# Changing the interface of a minibinder against a fungal kinase

A glycine leaves a gap among the valines and leucines of one helix of the target, a non-specific serine/threonine protein kinase from Suillus fuscotomentosus. The starting design, a 63-residue minibinder, laid its first two helices over this site.

Target sequence: MDKVPVRVDGRFRLGDILESGSYTVVYRAQNIIKDVAVAVKLEPIAHSSSVQREYNILKHLEGSVGIPCVIWFGRESMYHALVLDLLGPSLHNLFLAHNQKFSLNMVVNIGDQLLSHLEYIHSHNYVHGDIKPQNVVVGLGNLKDTAFIIDSLWSPHFEYLLGCIMSIEVEA

Starting binder: MDDDDEDLESLIEYLKYTREKYKDYLSPSFFKYFKRVFILLFKLFFGDVDEDFVEEFVEDFLD

This is the structural model for those sequences.
Amino acid sequence: MDKVPVRVDGRFRLGDILESGSYTVVYRAQNIIKDVAVAVKLEPIAHSSSVQREYNILKHLEGSVGIPCVIWFGRESMYHALVLDLLGPSLHNLFLAHNQKFSLNMVVNIGDQLLSHLEYIHSHNYVHGDIKPQNVVVGLGNLKDTAFIIDSLWSPHFEYLLGCIMSIEVEA
Amino acid sequence: MDDDDEDLESLIEYLKYTREKYKDYLSPSFFKYFKRVFILLFKLFFGDVDEDFVEEFVEDFLD
Repeated sequence: MDKVPVRVDGRFRLGDILESGSYTVVYRAQNIIKDVAVAVKLEPIAHSSSVQREYNILKHLEGSVGIPCVIWFGRESMYHALVLDLLGPSLHNLFLAHNQKFSLNMVVNIGDQLLSHLEYIHSHNYVHGDIKPQNVVVGLGNLKDTAFIIDSLWSPHFEYLLGCIMSIEVEA
Repeated sequence: MDDDDEDLESLIEYLKYTREKYKDYLSPSFFKYFKRVFILLFKLFFGDVDEDFVEEFVEDFLD
């Protein structure tokens, strides 16, 4: 295992591991200048480019509610590092905390947000491959009622455009 | 909950409204993601339910 840097971009001090995958590890980190917490995703440069690809997609989609904001992307030592806003608990965790049930108003609100996010993502020719309660989180503080779709299983889906075109021609 | 039937009826009306709103996005590729959201919403509403039952209900609803 290559030595993990203590800091990223000089200002993000790495802390506890939040999630660990095959080639990527997500850390809770502290912006030591602004004194706020962030998430840092590291992937060895010698390996795949999945973090680079996630950065490119998130930058393409940025500016929409429910898409995590990219704070920084770059090279740190032997890693690509992607710095994102730290978000709150997943719907799965909230479900456990709320005695396994959400009110109808919460369900409708979450549904409206998720469908709006998917429409936005799909209109930019991307898909999210794994929609489940563990992959939907809420924000922190003022954003605690805002749903975010997380996890980097993004892929281009050009077939959406072709399928839509074929459907329109048949129905017309 | 004494209002279970009323809440279920309201959820069904929401799903019908949503299906109509997104009808232009019901290509085969989009349909599976739309279905996944509906399954997620049912699991959040009903709690710990059989995923196969919810999937069958959602498929019948969308057909």

All structures and outcomes here were computed, and none was measured in an experiment. Each mutant was made from, and compared with, the best design so far, called the template. Residues cited with numbers up to 63 are the binder's, and those with higher numbers are the target's.

## S27T/R36Q

S27T/R36Q was predicted to enhance affinity and became the template. On helix 2, R36 had only grazed target I131, whereas Q36 packed against it and hydrogen-bonded to its backbone. Loop residue T27 made no lasting contact, so the amide was the likelier contributor.

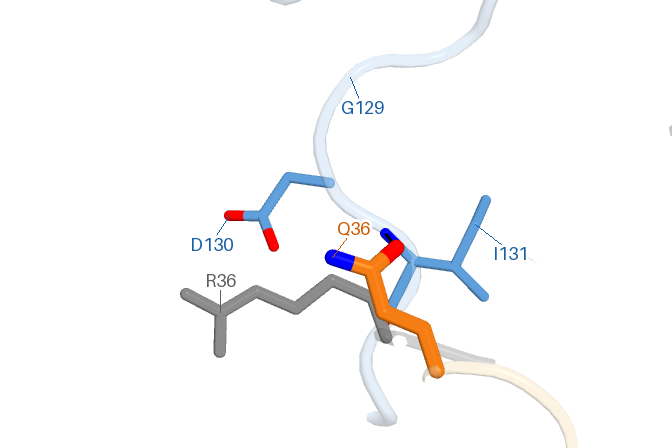
R36Q, with the old side chain gray, the new one orange, and target G129, D130 and I131 blue. Here and below, any dashes link polar atoms that lie close in one sampled model; the discussion ignores those that don't recur across predictions.

## Y22F/V37I

Following Y22F/V37I, modelled binding was about as strong as before, and the template stayed. On helix 1, F22 retained the tyrosine's contacts with target L115 and E119. On helix 2, I37 reached beyond L115 to L114, L118 and I131, without evident benefit.

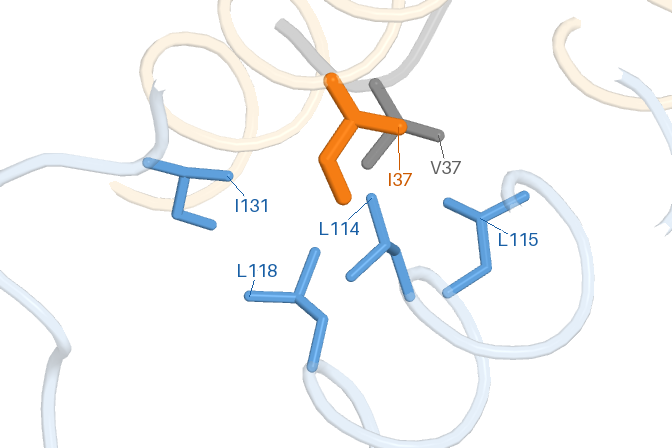
V37I beside target L114, L115, L118 and I131.

## T18E/V37T/L44A

Against the template, T18E/V37T/L44A lost heavily on predicted affinity and could not be placed reliably. T18 and V37 had touched target L115, while L44 had lain against L91, F102 and I110. Adding polarity and shortening the leucine probably undermined this nonpolar packing.

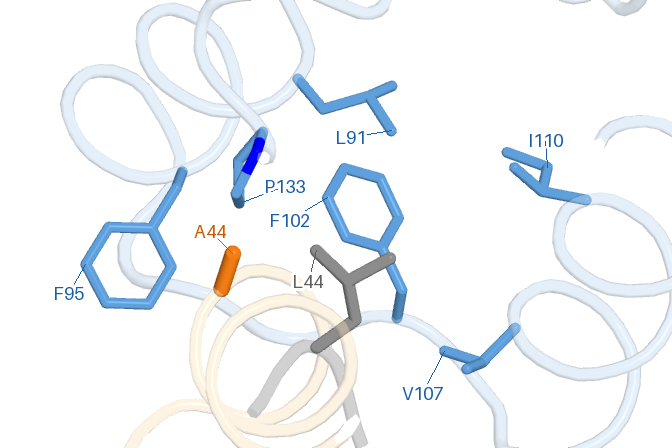
L44A among target L91, F102, I110 and P133.

## L11V/F30R

Under L11V/F30R, computed binding was essentially unaffected, and neither change was kept. V11 lost the leucine's contact with target L104, and R30 gave up the ring's packing on H122, merely brushing Y160. A new hydrogen bond from binder Y25 to H122 may have compensated.

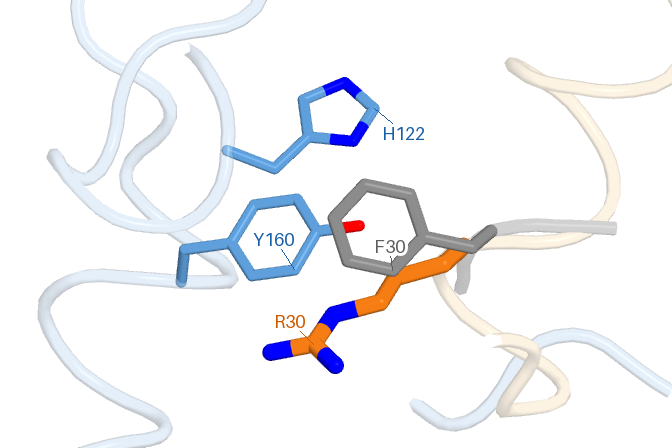
F30R with target H122 and Y160.

## Y14L/Y22S/F30H

Y14L/Y22S/F30H greatly hurt predicted binding and gave no dependable pose. Y14 had packed against and hydrogen-bonded to target V108 and D112, Y22 had covered L115 and E119, and F30 had met H122. The cost of each replacement could not be separated.

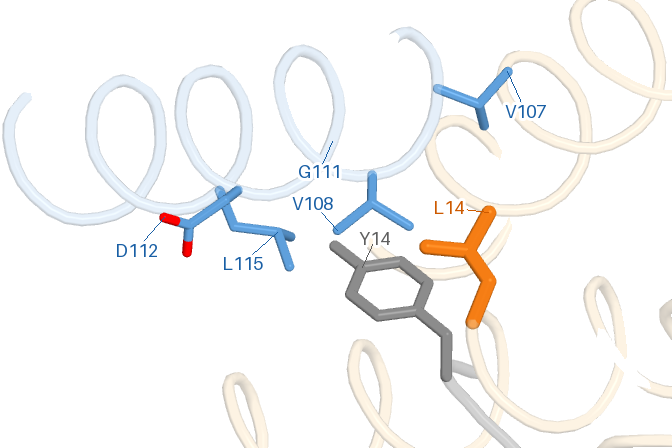
Y14L near target V108, G111 and D112.

## Y14G/P28A/K32R

With Y14G/P28A/K32R, expected binding deteriorated sharply, and the binder's placement was uncertain. P28 and K32 had scarcely reached the target, so suspicion fell on G14, which removed the tyrosine side chain and may also have loosened helix 1.

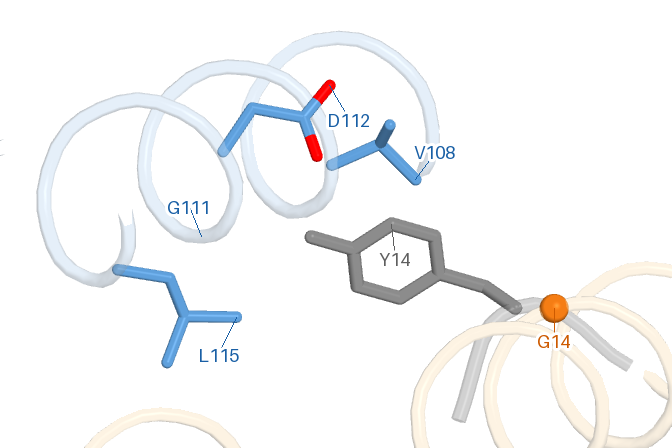
Y14G laid onto the earlier design's pose, with target V108, G111, D112 and L115.

## Y33N/K43L

Y33N/K43L was predicted to enhance affinity greatly and became the template. On helix 2, Y33 had rested on target V127 and H128. The smaller N33 packed against L118 and I131 and hydrogen-bonded to H122 and the H128 backbone. Position 43 stayed peripheral, suggesting that these polar bonds drove the gain.

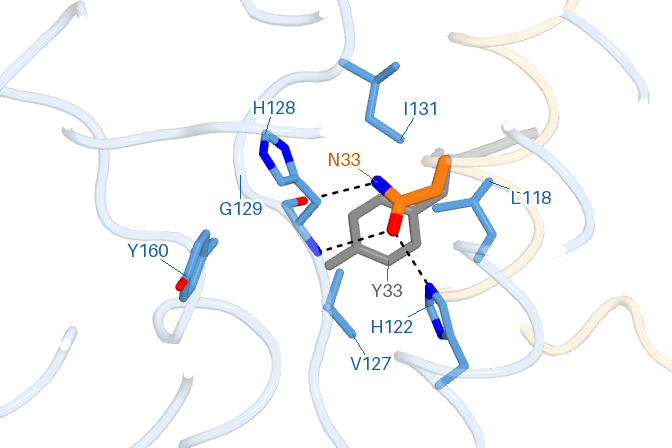
Y33N among target L118, H122, H128 and I131.

## L11M/Y14E

Following L11M/Y14E, modelled binding was far weaker. M11 added contact with target V107, but E14 kept only the packing on V108 and lost the tyrosine's hydrogen bonds to D112. Its carboxylate may also have been repelled by that aspartate.

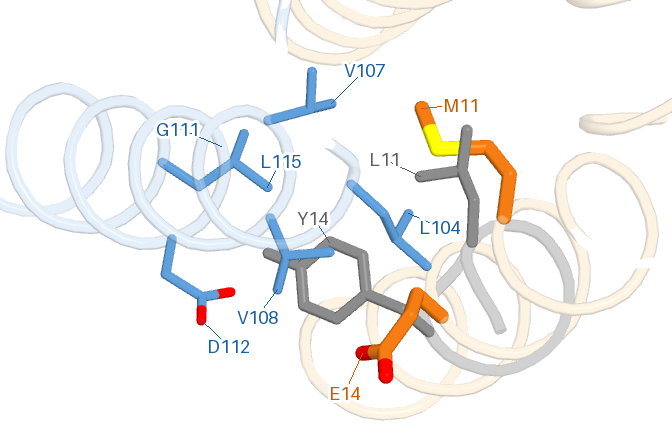
Y14E and L11M with target L104, V107, V108 and D112.

## Y14L/L41F

Against the template, Y14L/L41F lost badly on computed affinity. L14 touched target V108 but had no hydroxyl to offer D112. F41 retained V107 and G111 while losing I110, so either change could have contributed.

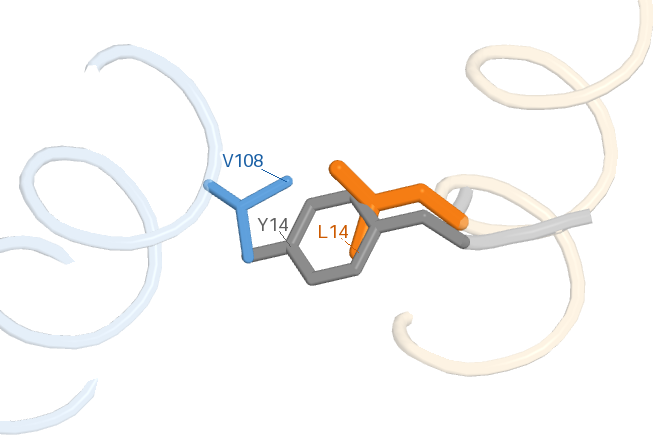
Y14L beside target V108, with the old binder laid onto the new pose.

## T18N/V49L/E51K

Under T18N/V49L/E51K, predicted binding hardly moved, and the template was retained. N18 packed on target L115, which T18 had only skimmed. Position 49, in a loop, and position 51, on helix 3, had no persistent target contact before or after.

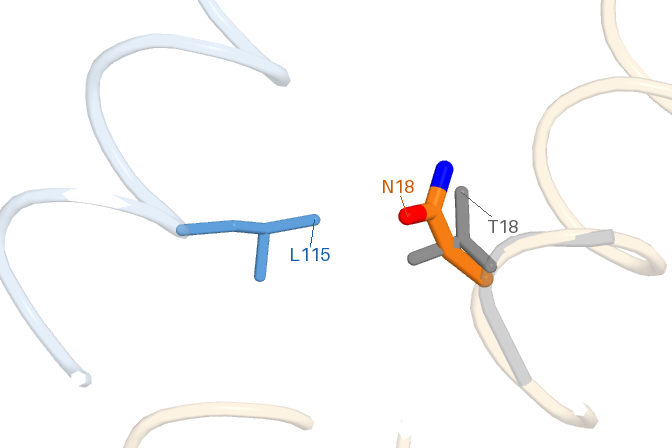
T18N beside target L115.

## D4N/Q36M

D4N/Q36M hurt modelled binding. Although N4 gained a hydrogen bond to target K101, M36 lost the glutamine's bonds to D130 and the I131 backbone, keeping only packing on I131. Binder N33 also lost its bond to H122. These polar losses plausibly outweighed the gain.

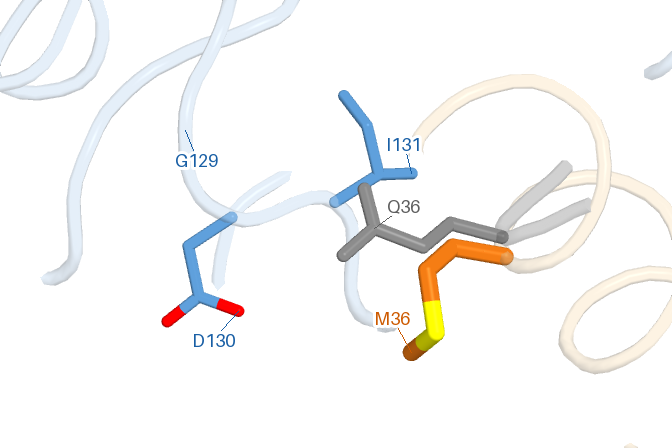
Q36M with target G129, D130 and I131.

## Y25S/N33E/F45N

With Y25S/N33E/F45N, expected binding improved, and the mutant became the template. S25 hydrogen-bonded to target E119, whereas Y25 had lacked a stable contact. The longer E33 kept the asparagine's bonds and added one to the G129 backbone. N45 exchanged packing on L104 for V107 and bonded to the F102 backbone. Any of the three could have helped.

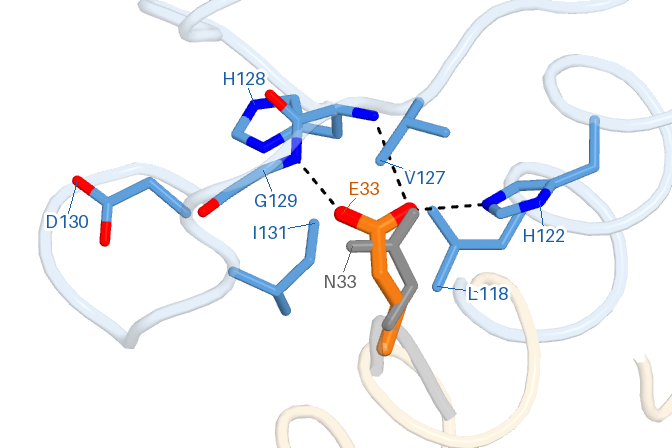
N33E among target H122, V127, H128 and G129.

## E33D/L40Y

E33D/L40Y was predicted to reduce affinity severely. The shorter D33 preserved the hydrogen bonds but lost packing on target V127 and H128. Y40 left L114 for L91, which binder L44 ceased to touch. Reduced reach at 33, crowding at 40, or both may have been responsible.

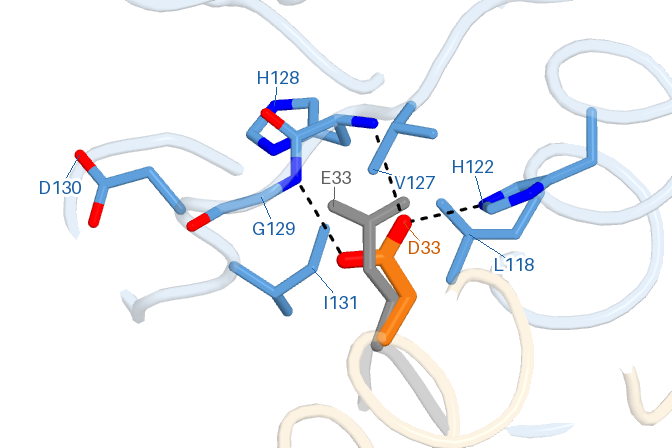
E33D with target H122, V127, H128 and G129.

## N45L/F46L

Following N45L/F46L, computed binding was about as strong as before, so the template stood. L45 gave up the bond to the target F102 backbone but added packing on L104, perhaps an even trade. L46 lost only a glancing contact with K101.

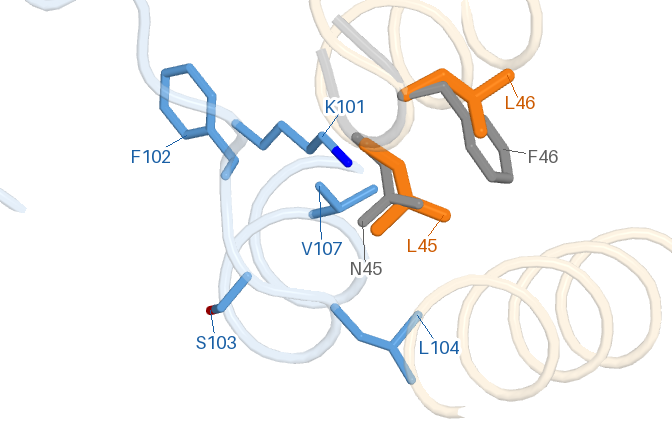
N45L and F46L near target K101, F102, L104 and V107.

## Y22D/N45H

Against the template, Y22D/N45H lost on predicted affinity. H45 preserved the bond to target F102 and added contacts with S103 and L104. D22 was the likelier cause, since it abandoned the ring's packing on L115 and E119 and brought negative charge near that glutamate.

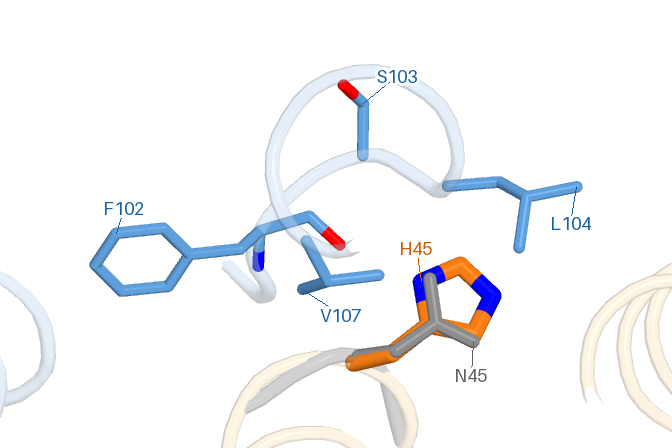
N45H with target F102, S103, L104 and V107.

## Q36Y/F46Y

Under Q36Y/F46Y, modelled binding was worse. Position 46 lost only its faint contact with target K101. Y36, like methionine earlier, packed on I131 without bonding to its backbone, again suggesting a role for the glutamine amide.

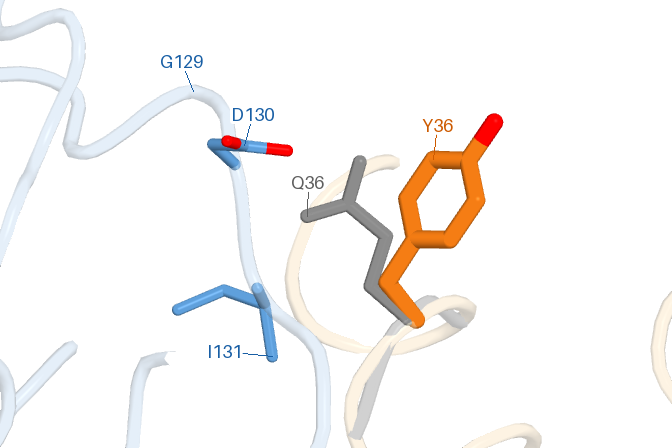
Q36Y beside target G129, D130 and I131.

## F46L/E51K

F46L/E51K neither helped nor hurt predicted binding appreciably and was not kept. Position 46 still just grazed target K101, and position 51 remained without a regular partner.

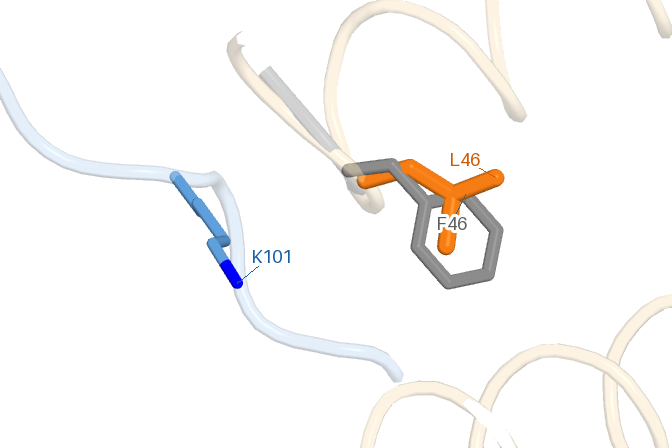
F46L beside target K101.

## The resulting design

The best design overall came from the Y25S/N33E/F45N mutant. Relative to the start it carried Y25S/S27T/Y33E/R36Q/K43L/F45N, with far better predicted binding and a confidently modelled interface.

Final binder: MDDDDEDLESLIEYLKYTREKYKDSLTPSFFKEFKQVFILLFLLNFGDVDEDFVEEFVEDFLD

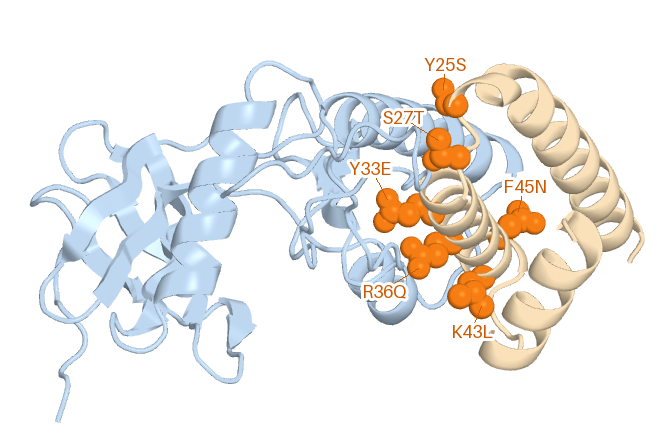
The final complex, with the target pale blue, the binder pale orange, and side chains that differ from the start as orange spheres.

## What the target wants from a binder

The predictions favored a nonpolar core bordered by hydrogen bonds. On helix 1, they favored tyrosine at 14, lying over target V108 and G111 and bonding to D112, and an aromatic ring at 22 against L115 and E119. On helix 2, F34, V37, L40, L41 and L44 covered the hydrophobic surface from target L115 to F102. Beside the target loop from H128 to I131, the preferred residues were glutamine at 36 and glutamate or asparagine at 33, all able to bond to backbone. Position 45 accepted an amide or leucine, while 46, 49 and 51 appeared to matter little.

Because changes always came in groups, individual preferences remain inferences. With that caution, the predictions argued against replacing Y14, putting small polar residues at 22, or exchanging Q36 for methionine or tyrosine. They also disfavored making the core smaller and more polar, and pairing a shorter acid at 33 with a bulky ring at 40.